Biochemist: The target is a fibulin C-terminal Ig-like domain-containing protein from Osteoglossocephalai.

Target sequence: MSRRRCERISCPNFMDCQNSPLRITYYQLSFQTNILIPAQIFRIGPSPAYSGDNIIISITRGNEENYFSTRKLNAFTGAVYLQRQVREPRDFLIDVEMKLLRQGTFTTFLARIYVFITTHSL

Starting nanobody, numbered sequentially along the chain: QVQLVESGGGLVQAGDSLRLSCAASGRTSSIVAMGWFRQAPGKERERVASIFLDAGSTDYADSVKGRFTISRDNAKRTLYLQMNTLKPEDTAVYYCAAKELFTPLYWGQGTQVTVSS

Predicted complex (target, then binder):
């Protein structure tokens, strides 16, 4: 069966988020070529979430062929879906960006995700 | 190009242990994940265990959890599968697989494991 990974990106206090450079976290996900479409492959959001927080989620690199989409599940959680069937084994490298609006300031978090589509998922 | 060679298979009795080895050679520096698969006669090849080398995370098929352990010796470029408390249902050809970025899986030739009751 396919491997799916969900992660909430933590921002333990506001000052750390404002003073940190762009944070890049790498993920490796594995799915089979016969996975049912659409498939939720990734989730992202602040932990903890505070009143007034709002996120913007987007795929900023690697989605030129529209194999993936994003959906905001609520004010604090976004999801990434594989929305097109991958007919032959293939790897993707996508950048998923979450902008967190908190107390009038945006902080950007970057998830760089390798998505392995194989005949036998790891 | 990566080459994988399995060893350690054989005929054993139920309850015995075996340790499979998979020696990786060639351009192995870009391997990001490895795993063991098995295929019994008349069945589809199934994942037994996998390891993602960057984080060290492992995963196991439900049928082998608690009995099998995947590990790797980075210095020797060798993947291991320790199989304890073997059952007749574990009888299969066992394959080593490796994932390099932007390539299909590499497969070894397989090693036969036969567990008699």
């Amino acid at each position: 069966m396919s491997r799916r990974r969900c992660e909430r990106i933590s921002c333990p206090n506001f000052m750390d988020c404002q003073n940190s450079p762009l944070r890049i976290t790498y993920y490796q996900l594995s799915f089979q070529t016969n996975i049912l479409i659409p498939a939720q492959i990734f989730r992202i959001g602040p932990s903890p979430a505070y009143s007034g927080d709002n996120i913007i989620i987007s795929i900023t690199r690697g989605n030129e062929e529209n194999y993936f989409s994003t959906r905001k599940l609520n004010a604090f959680t976004g999801a990434v879906y594989l929305q097109r069937q991958v007919r032959e084994p293939r790897d993707f490298l996508i950048d998923v960006e979450m902008k967190l609006l908190r107390q009038g300031t945006f902080t950007t978090f970057l998830a760089r995700i390798y998505v392995f589509i194989t005949t036998h998922s790891l | 190009q990566v080459q994988l060679v399995e060893s350690g298979g054989g005929l054993v009795q139920a309850g015995d242990s075996l340790r499979l080895s998979c020696a990786a050679s060639g351009r192995t520096s870009s391997i990001v994940a490895m795993g063991w698969f098995r295929q019994a006669p008349g069945k589809e090849r199934e994942r037994v265990a996998s390891i993602f080398l960057d984080a060290g995370s492992t995963d196991y098929a439900d049928s082998v959890k608690g009995r099998f352990t995947i590990s790797r010796d980075n210095a020797k470029r060798t993947l291991y599968l320790q199989m304890n408390t073997l059952k007749p249902e574990d009888t299969a050809v066992y394959y080593c697989a490796a994932k390099e970025l932007f390539t299909p899986l590499y497969w070894g030739q397989g090693t036969q494991v036969t567990v008699s009751s």

Structural biologist: All the structures and outcomes here are computed predictions, and none is an experimental measurement.

Biochemist: The first mutant is E100I, in the nanobody's CDR3, where Glu100 only grazes the target's Asp91. What happens?

Structural biologist: It is predicted to be damaging, so the starting design remains our reference. The mutant has no reliable binding pose, which so faint a contact doesn't explain.

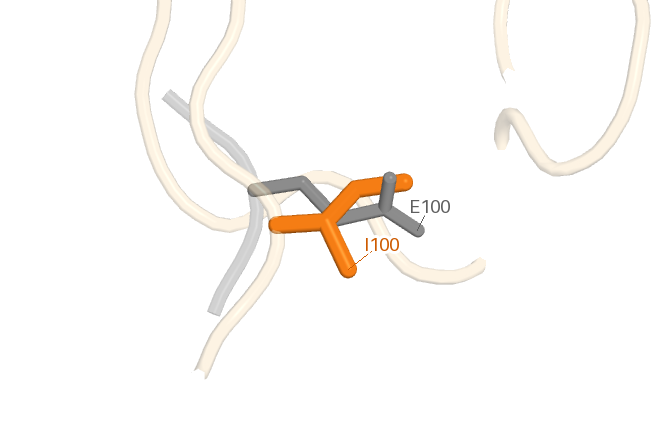
The E100I site, with no target residue near enough to draw; close-ups show old side chains in gray, new ones in orange and target residues in blue. Throughout, dashed lines are the polar contacts of just the one model drawn; the discussion ignores those that don't recur across predictions.

Biochemist: What about L101P, F102L and L105I together in CDR3? Leu101 rests against the target's Tyr114 and Phe116, and Leu105 against Thr118 and Leu122. Phe102 touches Tyr114 and Asp91, hydrogen-bonding to the latter through its backbone.

Structural biologist: The combination is predicted to be damaging, and its placement becomes uncertain. Proline could distort the loop, but the blame can't be divided.

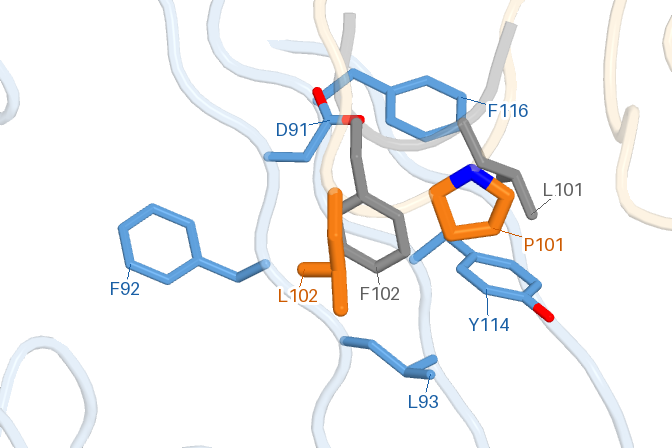
L101P and F102L beside the target's Asp91, Leu93, Tyr114 and Phe116.

Biochemist: K99M changes a CDR3 lysine that forms a salt bridge with the target's Asp91 and leans on Phe116 and Leu122.

Structural biologist: The prediction is a damaging one, with no dependable pose. Methionine has similar reach but no charge, so the lost salt bridge is the likely cause.

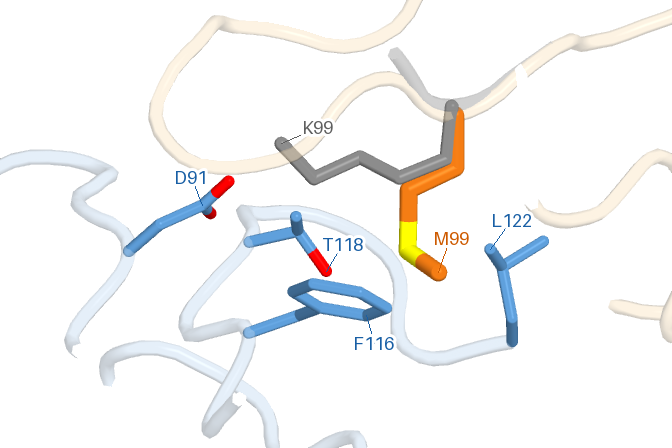
K99M laid onto the reference pose, near the target's Asp91, Phe116, Thr118 and Leu122.

Biochemist: And V32Q, S57W and L101F? Val32 in CDR1 touches the target's Phe116, Ser57 in CDR2 hydrogen-bonds to Arg3, and Leu101 meets Tyr114 and Phe116.

Structural biologist: Together they are predicted to be damaging, and no convincing complex emerges. Each side chain grows, so crowding is plausible, though no mutation is singled out.

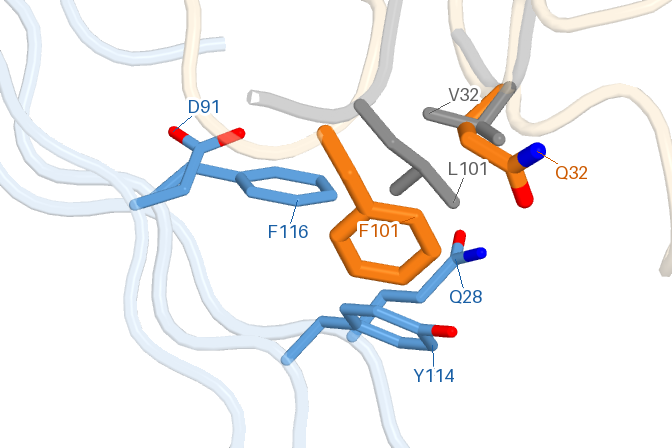
V32Q and L101F laid onto the reference pose, near the target's Gln28, Asp91, Tyr114 and Phe116.

Biochemist: How does D54P fare? Asp54, in CDR2, has no consistent contact with the target.

Structural biologist: It is predicted to be highly advantageous and becomes the reference. Pro54 sits against the target's Tyr26 and Tyr114. Proline's ring probably suits these aromatics better than a carboxylate does, and may stiffen the loop.

Other contacts adjust too. The nanobody's Val32 moves from Phe116 to Tyr114, Phe52 gains Tyr26 and Tyr27 while leaving Leu122, and framework Phe37 loses His120.

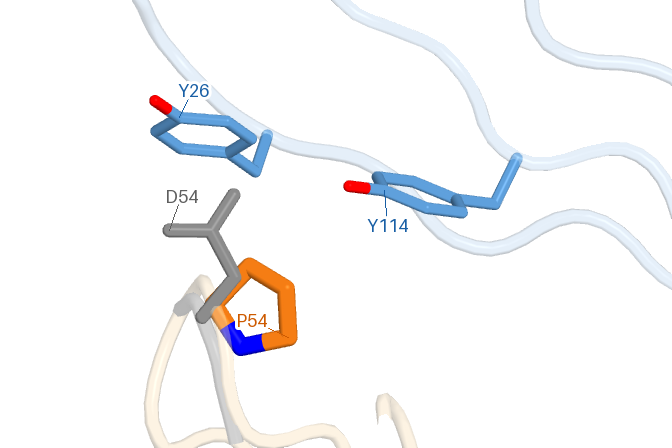
D54P beside the target's Tyr26 and Tyr114, with the old binder laid onto the new pose.

Biochemist: Take F102L alone. In this reference, Phe102 lies against the target's Asp91 and makes its backbone hydrogen bond there.

Structural biologist: That is predicted to be severely damaging, leaving the pose unresolved. Leucine has the same backbone, so I infer that the phenyl ring helps pack or position this part of CDR3.

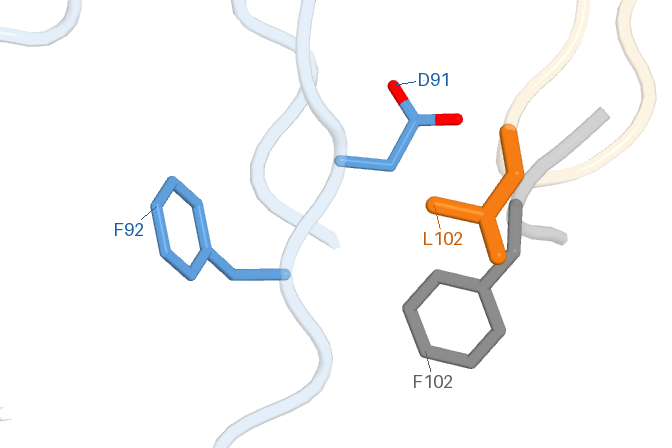
F102L beside the target's Asp91 and Phe92.

Biochemist: D59S changes a CDR2 aspartate with no lasting target contact.

Structural biologist: It is predicted to be tolerated, with essentially no change, and isn't carried forward. Serine makes no lasting contact either, so this charge seems to matter little.

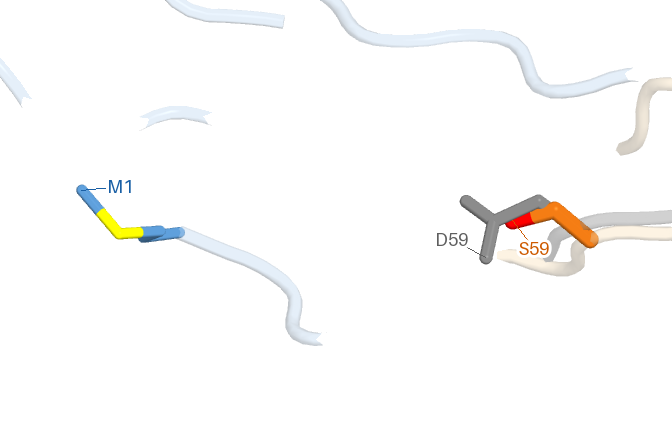
D59S with the target's Met1.

Biochemist: What about L101Y? The nanobody's Leu101 now nestles against the target's Asp91, Leu93 and Tyr114.

Structural biologist: Tyrosine is predicted to be very damaging. The nanobody has no trustworthy placement, perhaps because a rigid ring fits poorly here or the hydroxyl is awkward to bury.

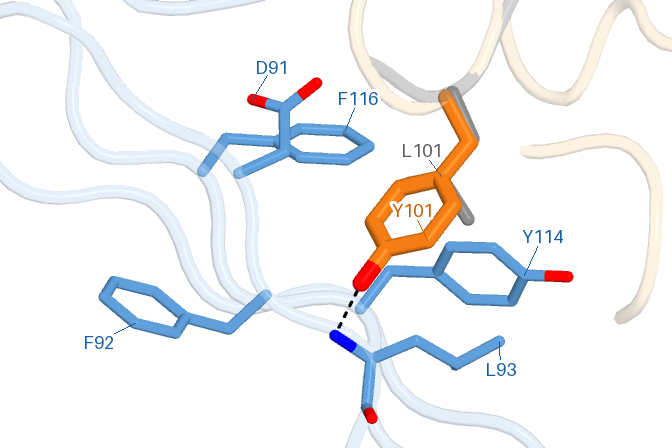
L101Y among the target's Asp91, Phe92, Leu93, Tyr114 and Phe116.

Biochemist: And L101F, replacing the same leucine against Asp91, Leu93 and Tyr114?

Structural biologist: This too is predicted to be severely damaging, without a settled pose. Phenylalanine lacks the hydroxyl, which points to the ring's shape as the problem.

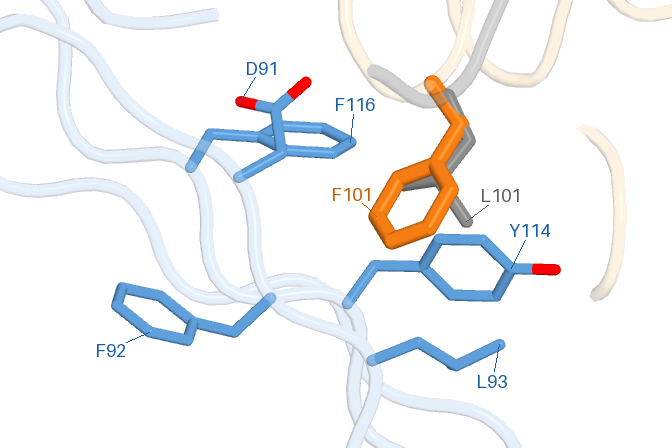
L101F among the target's Asp91, Phe92, Leu93, Tyr114 and Phe116.

Biochemist: T103S alters a CDR3 threonine that just brushes the target's Asp91.

Structural biologist: Serine is predicted to be tolerated, leaving things about level, so the reference keeps threonine. The contact stays marginal, and the lost methyl group apparently contributes little.

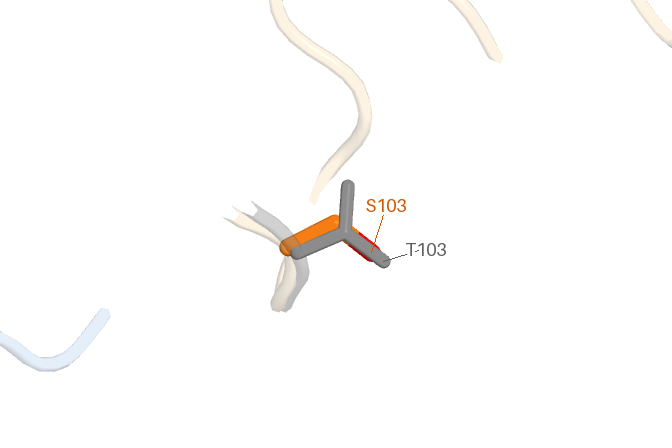
The T103S site, with no target residue near enough to draw.

Biochemist: What does A33L do? Ala33, in CDR1, hardly reaches the target's Gln28.

Structural biologist: It is predicted to be advantageous and joins D54P in the reference. Leu33 makes contact with both Gln28 and Leu122, probably filling space that alanine leaves empty.

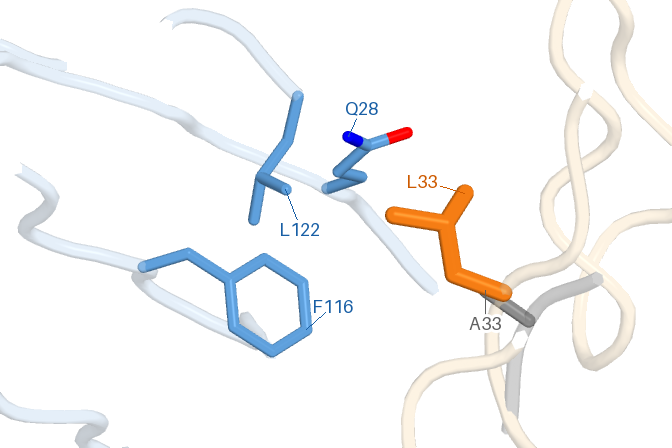
A33L beside the target's Gln28, Phe116 and Leu122.

Biochemist: Now L101F on this reference, where Leu101 still touches the target's Asp91, Leu93 and Tyr114.

Structural biologist: Again it is predicted to be strongly damaging, although this time there is a pose. Phe101 keeps those neighbors and adds Phe92, while the nanobody's Ala55 picks up Tyr26. The contacts don't explain the loss, and touching more of the target need not mean fitting it better.

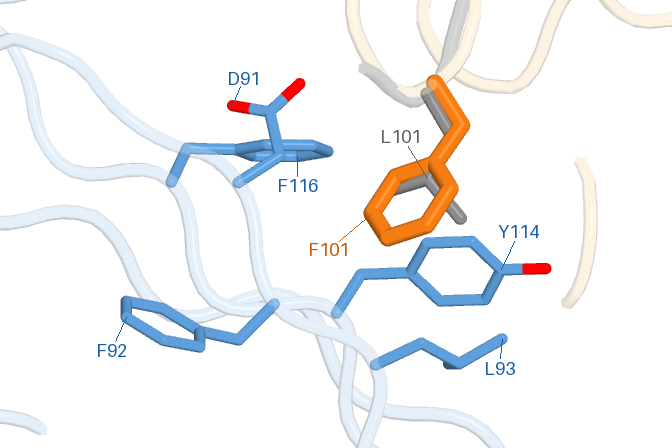
L101F in the Leu33 background, with the target's Asp91, Phe92, Leu93, Tyr114 and Phe116.

Biochemist: Consider F52L, F102Y and L105M. Phe52, in CDR2, lies against the target's Tyr26, Tyr27, Gln28 and Tyr114. Phe102 holds Asp91, and Leu105 touches Leu122.

Structural biologist: The set is predicted to be highly damaging. Leu52 and Tyr102 keep their partners, but Met105 has no stable contact and the nanobody shifts. Its Ser50 gains a hydrogen bond to Gln28, Ser57 gains one to Tyr26's backbone, and Ala55 meets Tyr26.

Meanwhile Leu33 loses Gln28 and Leu122, and framework Arg47 loses its hydrogen bond to Leu122's backbone. The looser hold on Leu122 may be the cost, though I can't assign it to one mutation.

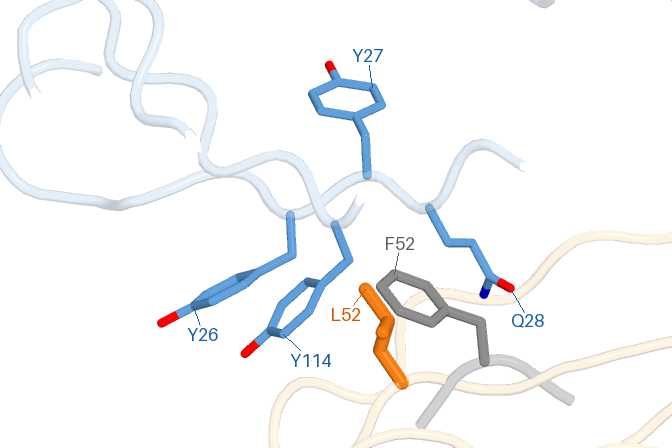
F52L beside the target's Tyr26, Tyr27, Gln28 and Tyr114.

Biochemist: How about L33F, F102I and L105M? Leu33 contacts the target's Gln28 and Leu122, Phe102 engages Asp91, and Leu105 rests on Leu122.

Structural biologist: The predicted effect is severely damaging. Phe33 only skims Gln28, Met105 only skims Leu122, and Ile102 keeps the backbone hydrogen bond without the packing. Thinner packing at all three sites could contribute.

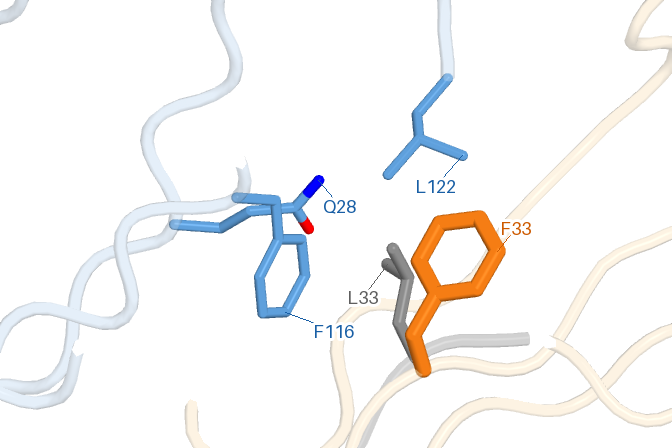
L33F beside the target's Gln28, Phe116 and Leu122.

Biochemist: L33R, L101R and L105F replace the leucines touching, respectively, the target's Gln28 and Leu122, its Asp91, Leu93 and Tyr114, and its Leu122.

Structural biologist: This mutant is predicted to be very damaging, with no credible pose. Burying charges in largely nonpolar sites may be costly, even near Asp91, but the bulkier Phe105 could also be responsible.

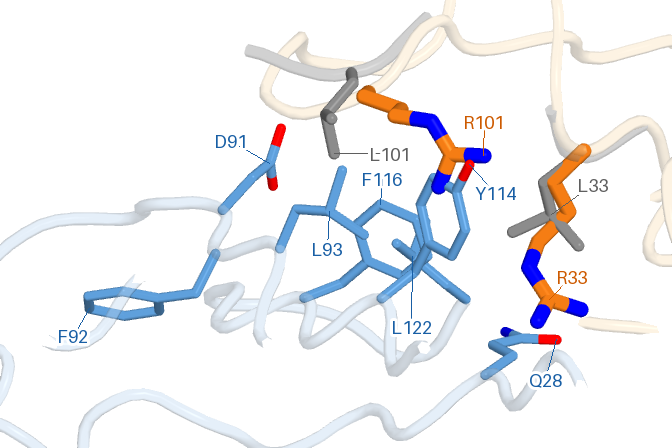
L33R and L101R laid onto the reference pose, near the target's Gln28, Asp91, Leu93, Tyr114 and Leu122.

Biochemist: And L101G, at the leucine that meets the target's Asp91, Leu93 and Tyr114?

Structural biologist: Glycine is predicted to be severely damaging, and the placement is again uncertain. It presumably leaves a gap and loosens the loop, so both too little side chain and an aromatic ring seem unsuitable here.

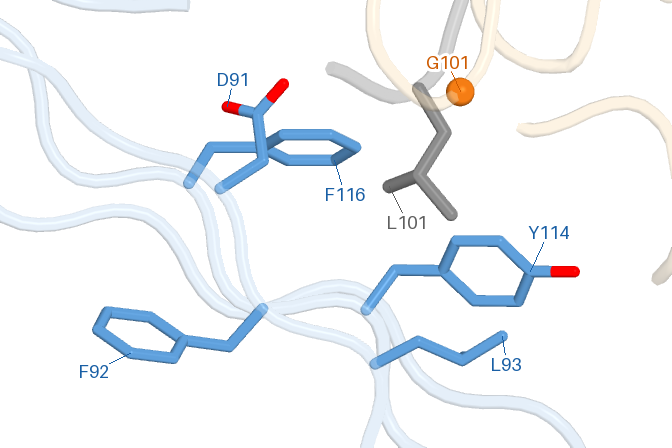
L101G laid onto the reference pose, near the target's Asp91, Leu93, Tyr114 and Phe116.

Biochemist: What about L101M, T103R and L105I? Leu101 touches the target's Asp91, Leu93 and Tyr114, Thr103 grazes Asp91, and Leu105 contacts Leu122.

Structural biologist: Together they are predicted to be advantageous, and all three enter the reference. Met101 keeps leucine's partners and also reaches Phe116. Arg103 still only grazes Asp91, and Ile105 stays on Leu122. Flexible methionine may adapt where a ring cannot, but no mutant isolates its contribution.

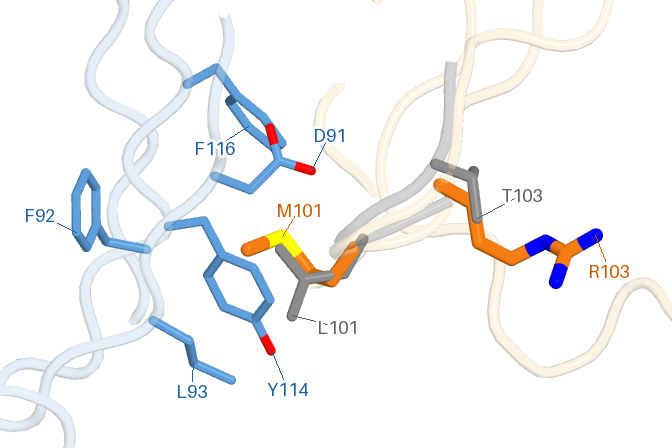
L101M and T103R with the target's Asp91, Leu93, Tyr114 and Phe116.

Biochemist: Take L33F, K99V and R103N. Leu33 sits against the target's Gln28 and Leu122, Lys99 pairs with Asp91 and touches Phe116, and Arg103 brushes Asp91.

Structural biologist: They are predicted to be highly damaging, and no reliable pose remains. Valine cannot form the salt bridge, which echoes K99M, though the other mutations may share the blame.

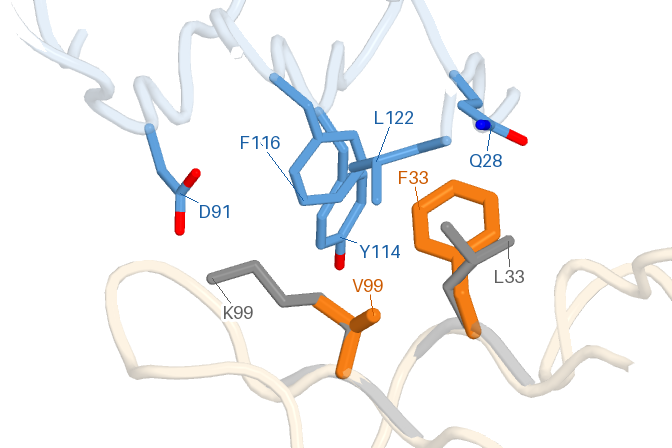
L33F and K99V laid onto the reference pose, near the target's Gln28, Asp91, Phe116 and Leu122.

Biochemist: What does F52R do? Phe52 lies against the target's Tyr26, Tyr27, Gln28 and Tyr114.

Structural biologist: It is predicted to be severely damaging. Arg52 keeps Gln28 but leaves the tyrosines for a salt bridge with Glu7, to which the nanobody's Ser57 also hydrogen-bonds. The pose shifts, so Pro54 loses Tyr26, Leu33 loses Gln28, and Val32 slips from Tyr114 to Phe116. The new polar contacts apparently can't replace the aromatic packing.

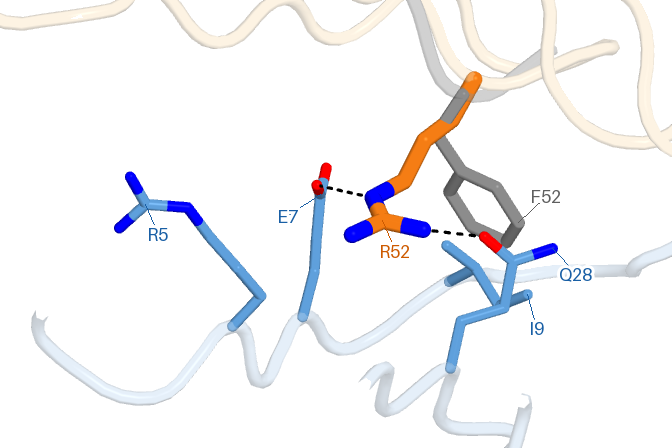
F52R near the target's Arg5, Glu7, Ile9 and Gln28, with the old binder laid onto the new pose.

Biochemist: Which design comes out best overall?

Structural biologist: The one carrying A33L, D54P, L101M, T103R and L105I. It is predicted to be far better than the start, and its interface is modelled with confidence.

Its sequence is: QVQLVESGGGLVQAGDSLRLSCAASGRTSSIVLMGWFRQAPGKERERVASIFLPAGSTDYADSVKGRFTISRDNAKRTLYLQMNTLKPEDTAVYYCAAKEMFRPIYWGQGTQVTVSS

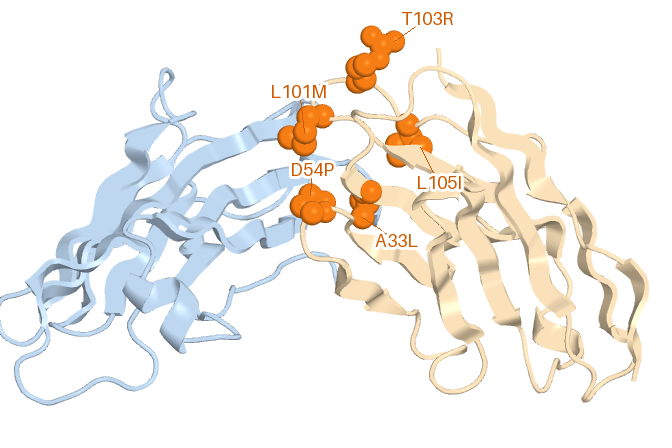
The final complex, with the target in pale blue, the nanobody in pale orange and side chains that differ from the start as orange spheres.

Biochemist: So what does this target want from a binder?

Structural biologist: The predictions favor close, mostly nonpolar packing on its strands, anchored by a salt bridge. The target's Tyr26 and Tyr114 suit the nanobody's Phe52 and Pro54, with Val32 alongside. Its Asp91 calls for Lys99's positive charge and a backbone hydrogen bond from position 102, where phenylalanine is preferred.

Position 101 favors leucine or methionine against the target's Leu93 and Tyr114. Leucine at 33 spans Gln28 and Leu122, and that Leu122 is also held by leucine or isoleucine at 105 and by framework Phe37 and Arg47. The nanobody's positions 59 and 103 look more permissive.

The predictions argue against an aromatic ring or glycine at 101, leucine at 102, arginine at 52, isoleucine at 100 and removing the charge at 99. They also discourage gaining new contacts at the expense of the packing on Tyr26, Tyr114 and Leu122.